The target was the peptide maturation system acyl carrier-related protein.

Target sequence: MVNTEVMNKLDIYTVLVNIFEKRSKINFDENCYLKNENLFESKIMMPARELVLTLYDIEDYFSISIPEDVILSGRFNSFNNIYDIVKKLENSINFN

Starting antibody Fv, with heavy (HC) and light (LC) chains each numbered sequentially: VH: QVQLQESGPGLVKPSQTLSLTCSFSGFSLSITRLRVGWIRQPSGKGLEWLAYINSDDDKNYNPSLKSRLTISKDTSKNQVSLKITSVTAADTAVYFCARNQFQSFDYWGQGTLVTVSS VL: DIQMTQSTSSLSASVGDRVTITCRASQRILRDLAWYQQKPGKAVKLLIYYASYLQSGVPSRFSGSGSGTDYTLTISSLQQEDFATYFCQQHYLETVTFGQGTKLEIK

Computed backbone of the complex, before any changes:
Amino acid sequence: MVNTEVMNKLDIYTVLVNIFEKRSKINFDENCYLKNENLFESKIMMPARELVLTLYDIEDYFSISIPEDVILSGRFNSFNNIYDIVKKLENSINFN
Amino acid sequence: QVQLQESGPGLVKPSQTLSLTCSFSGFSLSITRLRVGWIRQPSGKGLEWLAYINSDDDKNYNPSLKSRLTISKDTSKNQVSLKITSVTAADTAVYFCARNQFQSFDYWGQGTLVTVSS
Amino acid sequence: DIQMTQSTSSLSASVGDRVTITCRASQRILRDLAWYQQKPGKAVKLLIYYASYLQSGVPSRFSGSGSGTDYTLTISSLQQEDFATYFCQQHYLETVTFGQGTKLEIK
């Protein structure tokens, strides 16, 4: 019998779709045409408070810290931009 | 290795305030995604979540008990404390502290029994 | 408030059996569900987080599945050390609730 330890590696896309569904009530997999739309603008109109909670969820599920300058630059503003940010940060995670 | 240990009074009289302390090692409350929380279990019954706190003092409470609960931390001592006011016999339980991440309690203390009795 | 229901409070099984324990949420919780094992005199142990991810150090015979409101914990070949009480738990938003527990007993 081989005792295999499973490493914590969540699927970024699936988790993000679920986080956004609970925080914005939009399933971005079912509404893929919204993935590049600005979360704050007319097609989505996500409250800023819910995006802050989304940020906290992302940091929790992926064990990352999103730099303040990334957030303040305005790039934390669409599903796809956030996916790319998380993907880049996941690739650079230092587990110590 | 992550370890948590509860300490409490053992016996508390009705109407008094129950105070619990969780001392932990192997991690610190230094990042916001880590939380420490409290769960209780009356004898022969299920688990009931009470509260958790993170490094930014963000606190969340069980809504049915919120008016009686206060959670706090001392980051320099690696301690989290819980107070429960106006206790009754219904508060008799084993009290656990546990670390929370990934929306789950990944490490638990052994628990401390608190009995509310006249 | 999200209620978690484990409809079976007690389950009898033999070593080597495949065992399935179920948990139902009162609303969709989008996989924000964990499974715990509790034995008398031992610390509570996380088995499964995010519905299907195995916690480090947990034997591979444990698995979780489900989505929406219906979730299961499966033990593929029951071992003697697996006789315990099993709880599901949701942490969908900021609050946490547990199922009532399922006690797994020797047949």

Every structure and binding outcome here came from prediction rather than measurement.

## Mutant 1: HC Arg35

HC arginine 35, which formed a salt bridge with target Asp60, was changed to asparagine. With this substitution, the antibody was predicted to bind far less avidly than the starting design, which remained the current lead. No reliable pose emerged. A short, neutral amide probably could not replace the arginine's reach and charge.

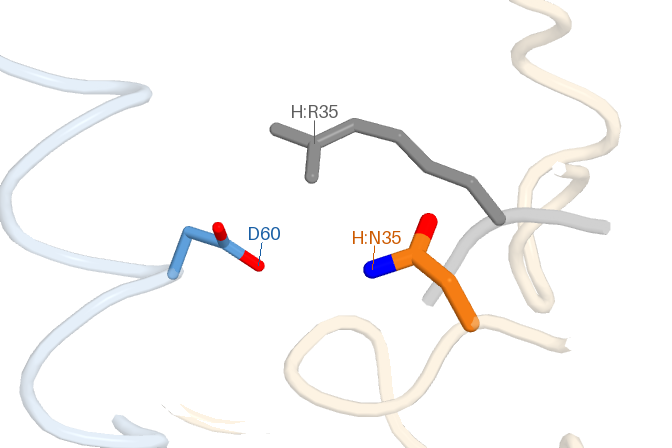
HC arginine 35 to asparagine beside target Asp60, with the old side chain gray, the new one orange and the target blue. Each close-up shows one of several predicted models, with close polar atoms joined by dashes; the text follows the consensus of the predictions, so the two can differ.

## Mutant 2: LC Leu30

LC leucine 30, resting against target Asn18 and Glu21, was changed to arginine. Predicted affinity fell steeply from that of the current lead. The model could not place the antibody with confidence, suggesting that any attraction to Glu21 did not make up for the leucine's fit.

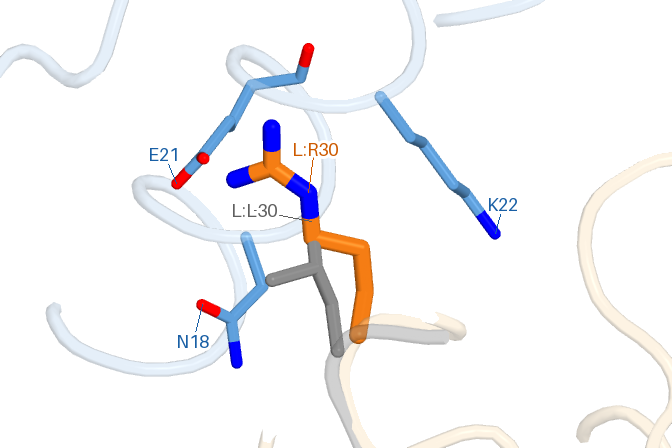
LC arginine replacing leucine 30, overlaid on the earlier pose with target Asn18, Glu21 and Lys22.

## Mutant 3: LC Leu93

LC leucine 93 to aspartate altered a residue lying against target Lys22. The computed effect was a large reduction in binding relative to the current lead, and the pose became uncertain. Much of a lysine side chain is hydrocarbon, so this position may have needed a nonpolar surface more than an opposite charge.

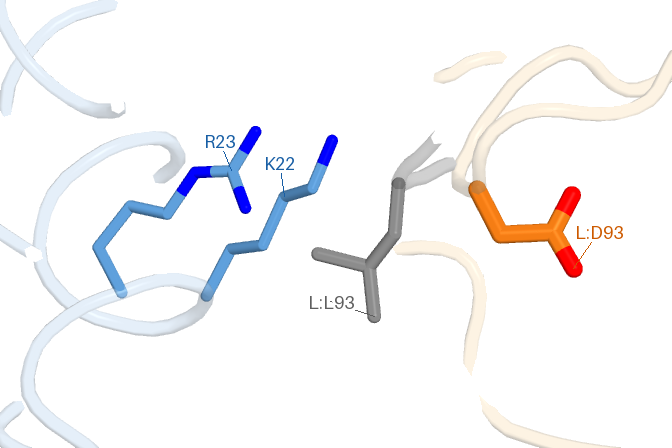
LC leucine 93 to aspartate, with target Lys22 and Arg23.

## Mutant 4: HC Phe102

HC phenylalanine 102 was changed to tyrosine. It had touched target Asp60, Tyr61 and Ser63, with a backbone hydrogen bond to Asp60. With tyrosine, the antibody was expected to bind more avidly, and this mutant became the current lead.

HC Tyr102 kept the backbone bond and the Tyr61 contact while adding a hydrogen bond to Ser63, plausibly the source of the gain. Elsewhere, LC Tyr49 came to rest against target Leu10.

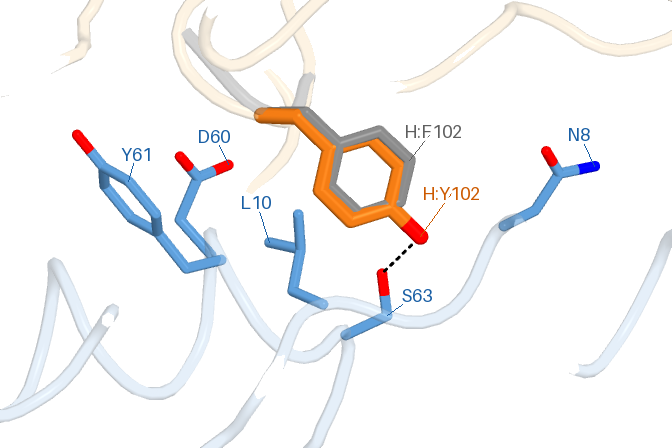
HC phenylalanine 102 to tyrosine, with target Asn8, Leu10, Asp60, Tyr61 and Ser63.

## Mutant 5: LC Tyr50

LC tyrosine 50 to isoleucine replaced a residue that nestled against target Leu10, Val15 and Tyr61 and hydrogen-bonded to Asn18. Modelled affinity dropped far below that of the current lead, with no dependable pose. Isoleucine probably lacked both the flat face to cover this patch and the hydroxyl to engage its polar edge.

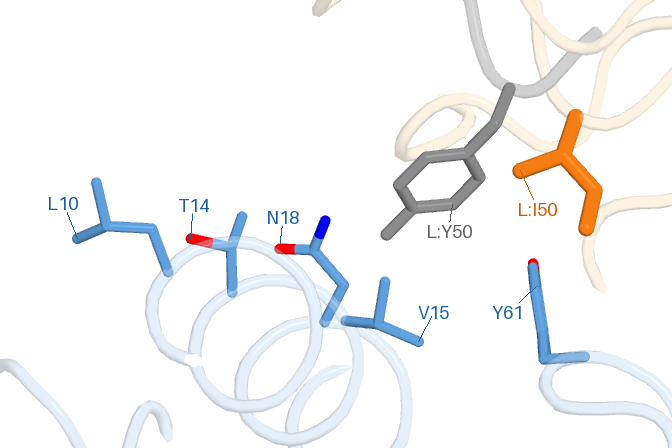
LC tyrosine 50 to isoleucine, with target Leu10, Thr14, Val15, Asn18 and Tyr61.

## Mutant 6: LC Asp32

LC aspartate 32, salt-bridged to target Lys22 and both touching and hydrogen-bonded to Tyr61, was changed to tyrosine. The predicted result was much weaker binding than the current lead's. No convincing complex formed, perhaps because a bulky, neutral ring could not serve the two partners of the small carboxylate.

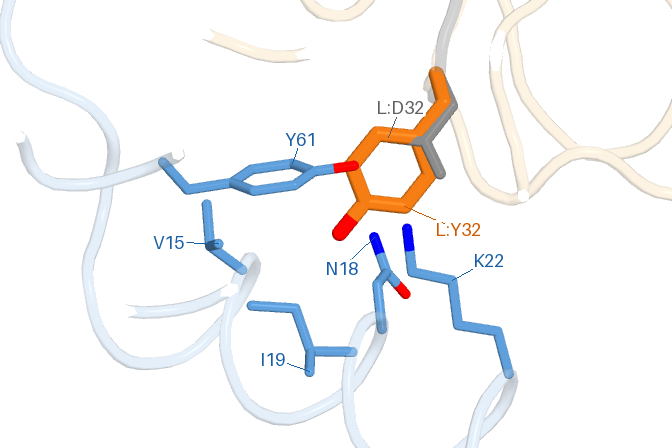
LC aspartate 32 to tyrosine, overlaid on the earlier pose near target Asn18, Lys22 and Tyr61.

## Mutant 7: LC Leu30

LC leucine 30 was changed to phenylalanine. In the current lead it touched target Asn18 and Glu21, and its backbone hydrogen-bonded to Asn18. With phenylalanine, the antibody was predicted to bind much less avidly, and its placement was doubtful. Hydrophobicity alone was apparently insufficient, which pointed to leucine's size and shape.

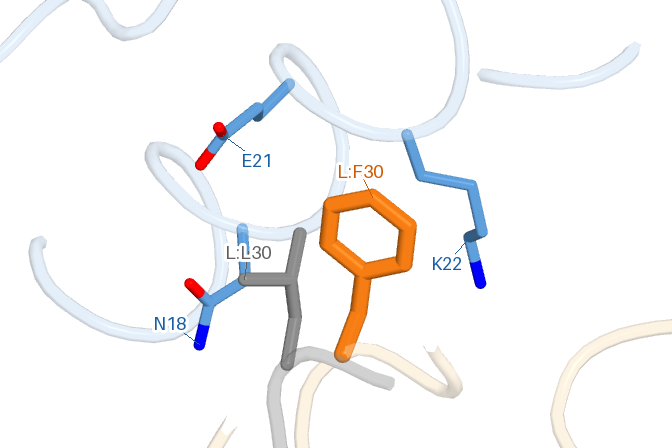
LC leucine 30 to phenylalanine, with target Asn18, Glu21 and Lys22.

## Mutant 8: LC Tyr50

LC tyrosine 50, covering target Leu10, Val15 and Tyr61 and bonded to Asn18, was changed to methionine. Computed affinity went down sharply against the current lead, again without a trustworthy pose. Both a flexible and a branched hydrophobe had now fallen short, suggesting a need for the ring, its hydroxyl or both.

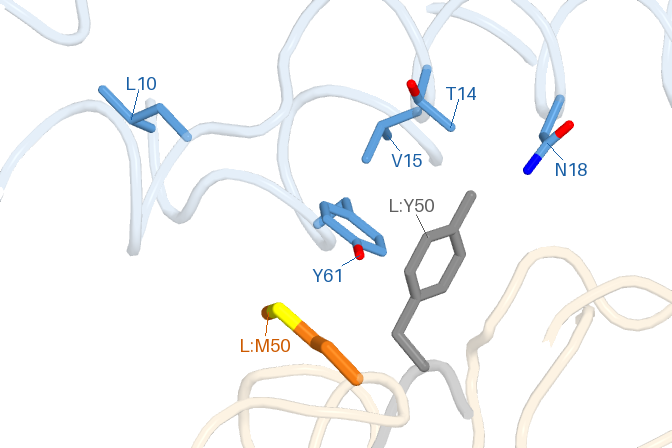
LC tyrosine 50 to methionine, with target Leu10, Thr14, Val15, Asn18 and Tyr61.

## Mutant 9: HC Arg35

HC arginine 35 to glutamine revisited the salt bridge with target Asp60. Its modelled effect was to weaken binding greatly relative to the current lead, leaving the arrangement unresolved. Glutamine is longer than asparagine but equally neutral, so the missing charge was a likely cause in both cases.

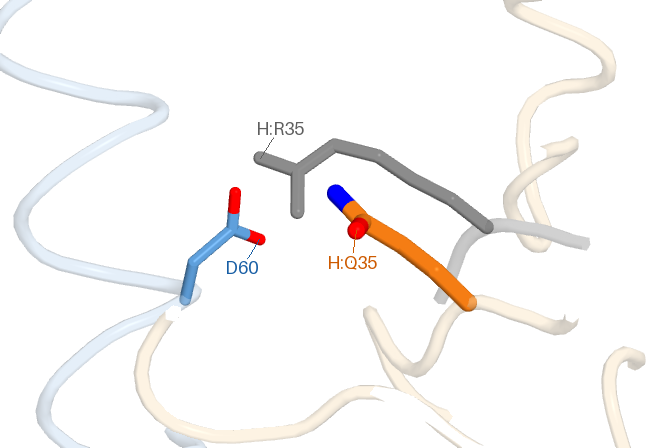
HC arginine 35 to glutamine, with target Asp60.

## Mutant 10: HC Gln103

HC glutamine 103, which leaned on target Tyr61 and made a backbone hydrogen bond to Asp60, was changed to tyrosine. The antibody was then expected to bind less avidly than the current lead.

HC Tyr103 kept both interactions, hydrogen-bonded to target Asp57 and pressed against Asp57 and Asp60, while LC Tyr49 lost touch with target Leu10. That loss may have mattered, but the contacts did not clearly explain the decline.

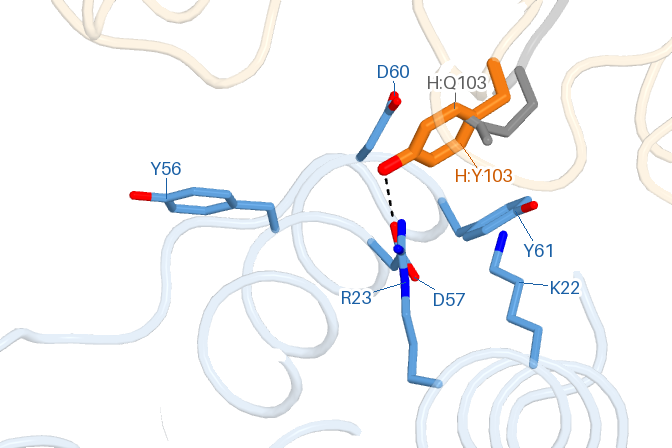
HC glutamine 103 to tyrosine, with target Lys22, Arg23, Tyr56, Asp57, Asp60 and Tyr61.

## Mutant 11: HC Gln103

HC glutamine 103 to lysine replaced the same neighbour of target Asp60 and Tyr61. Under this substitution, predicted affinity went up, and the mutant became the current lead, carrying HC Tyr102 and Lys103.

The lysine formed a salt bridge with target Asp57 and stayed against Tyr61. That pairing apparently outweighed both the loss of the backbone bond to Asp60 and the nearby positive charges of target Lys22 and Arg23.

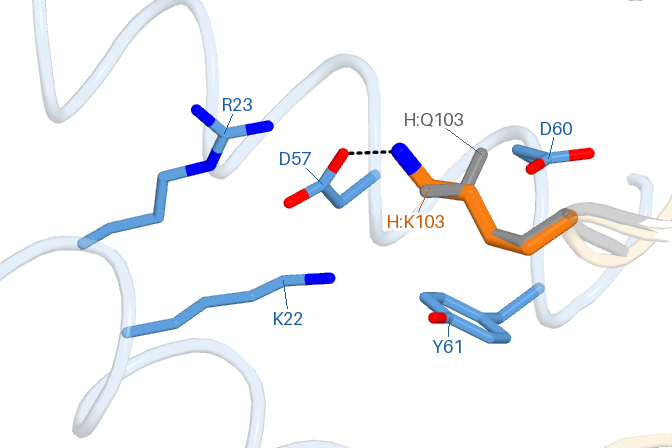
HC glutamine 103 to lysine, with target Lys22, Arg23, Asp57, Asp60 and Tyr61.

## Mutant 12: HC Arg35

HC arginine 35, still paired with target Asp60, was changed to serine. The computed effect was to reduce binding relative to the current lead.

The serine made no lasting contact, HC Tyr102 lost its backbone bond to Asp60, and HC Asp56 approached the like-charged target Glu59. However, HC Arg33 gained a salt bridge to target Asp60 and a backbone hydrogen bond to Ser63. This may have softened the loss compared with the two amides, although those were tested in earlier designs.

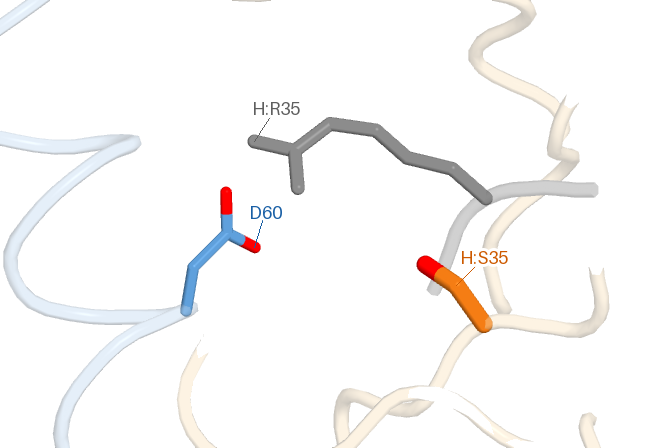
HC arginine 35 to serine, with target Asp60.

## Mutant 13: LC Arg31

LC arginine 31, which only grazed target Asn18, was changed to tyrosine. With this substitution, the antibody was predicted to bind far less avidly than the current lead.

The tyrosine settled against target Leu10 and the pose shifted. HC Arg33 picked up target Ser63 but lost its Tyr56 contact and Glu59 salt bridge, and HC Gln101 lost its hydrogen bond to Ser63. One new LC contact seemed to have pulled the HC out of register.

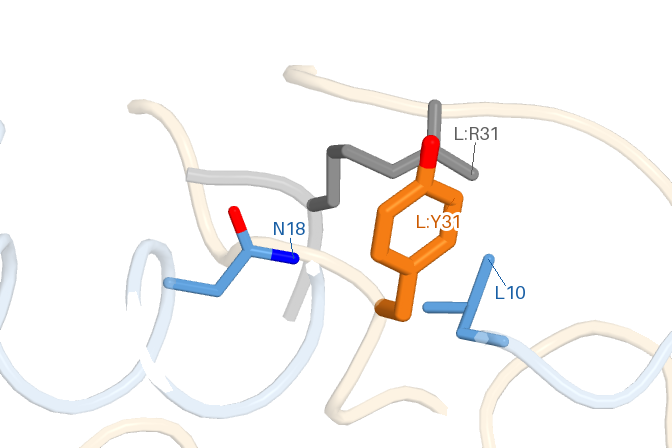
LC arginine 31 to tyrosine, with target Leu10 and Asn18.

## Mutant 14: LC Leu30

LC leucine 30 to arginine recurred, now alongside HC Tyr102 and Lys103. The leucine still touched target Asn18 and Glu21, with its backbone bonded to Asn18. Modelled affinity fell far below the current lead's, and no credible pose was found. As with phenylalanine, the larger side chain probably fitted poorly against this helix.

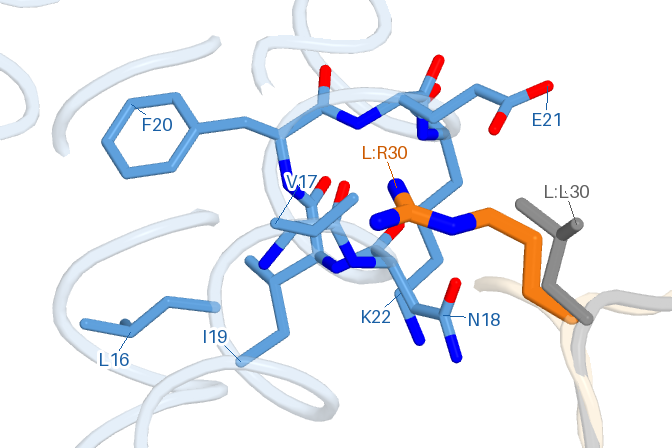
LC leucine 30 to arginine, overlaid on the earlier pose with target Leu16 through Lys22.

## Mutant 15: LC Asp32

LC aspartate 32 to tyrosine was also repeated, replacing the salt-bridge partner of target Lys22 and hydrogen-bond partner of Tyr61. The predicted consequence was a large loss of binding against the current lead, with the pose undetermined. The HC substitutions apparently could not compensate for this carboxylate.

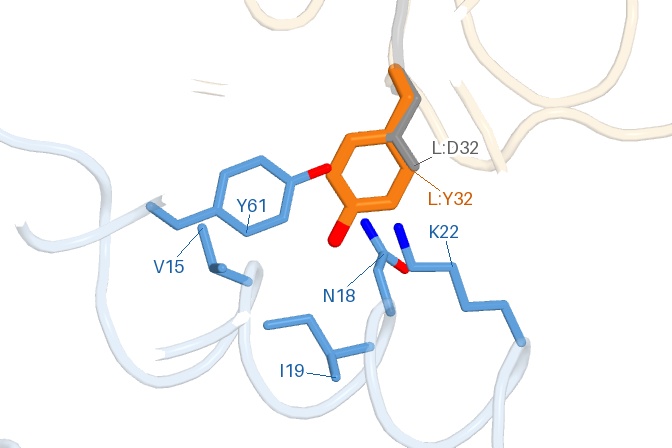
LC aspartate 32 to tyrosine, overlaid on the earlier pose near target Asn18, Lys22 and Tyr61.

## Mutant 16: HC Tyr102

HC tyrosine 102 was changed to arginine. It had lain against target Tyr61, hydrogen-bonding to Ser63 and, through its backbone, to Asp60. With arginine, the antibody was expected to bind more avidly, and this mutant became the current lead.

HC Arg102 made the same contacts, so these did not explain the gain. Its positive charge may have suited the acidic surface around target Glu59 and Asp60.

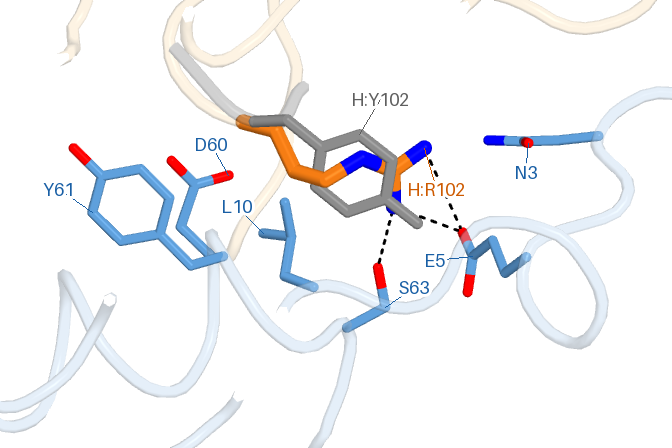
HC tyrosine 102 to arginine, with target Asn3, Glu5, Leu10, Asp60, Tyr61 and Ser63.

## What the predictions favoured

The best design combined HC phenylalanine 102 to arginine with HC glutamine 103 to lysine. Its interface was confidently modelled, and it was predicted to bind far better than the starting antibody.

Final sequence: VH: QVQLQESGPGLVKPSQTLSLTCSFSGFSLSITRLRVGWIRQPSGKGLEWLAYINSDDDKNYNPSLKSRLTISKDTSKNQVSLKITSVTAADTAVYFCARNQRKSFDYWGQGTLVTVSS VL: DIQMTQSTSSLSASVGDRVTITCRASQRILRDLAWYQQKPGKAVKLLIYYASYLQSGVPSRFSGSGSGTDYTLTISSLQQEDFATYFCQQHYLETVTFGQGTKLEIK

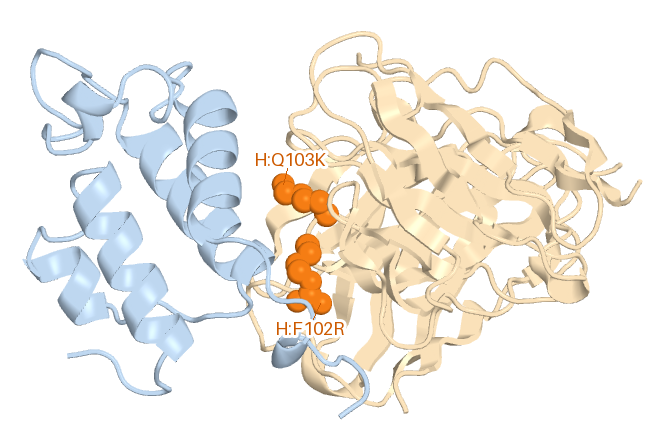
The whole final complex, target pale blue and antibody pale orange, with the HC Arg102 and Lys103 side chains as orange spheres.

On the HC, the predictions favoured long, positive side chains facing the target's acidic helix: Arg35 for Asp60 and Lys103 for Asp57. At HC position 102 they preferred a residue able to lie against target Tyr61 and hydrogen-bond to Ser63, with arginine the best of those tried.

On the LC, they favoured keeping acidic Asp32 for target Lys22 and Tyr61, aromatic Tyr50 over Leu10, Val15 and Tyr61, and the aliphatic Leu30 against Asn18 and Glu21 and Leu93 against Lys22. Salt bridges from LC Arg28 to target Glu21 and from LC Glu94 to target Arg23 were also present, though never tested by substitution.

The predictions disfavoured neutralizing HC Arg35, replacing LC Tyr50 with a nonaromatic hydrophobe and making LC Leu93 acidic. They also argued against larger residues at LC position 30, and against tyrosine at LC positions 31 and 32 or HC position 103, even where the ring found new contacts.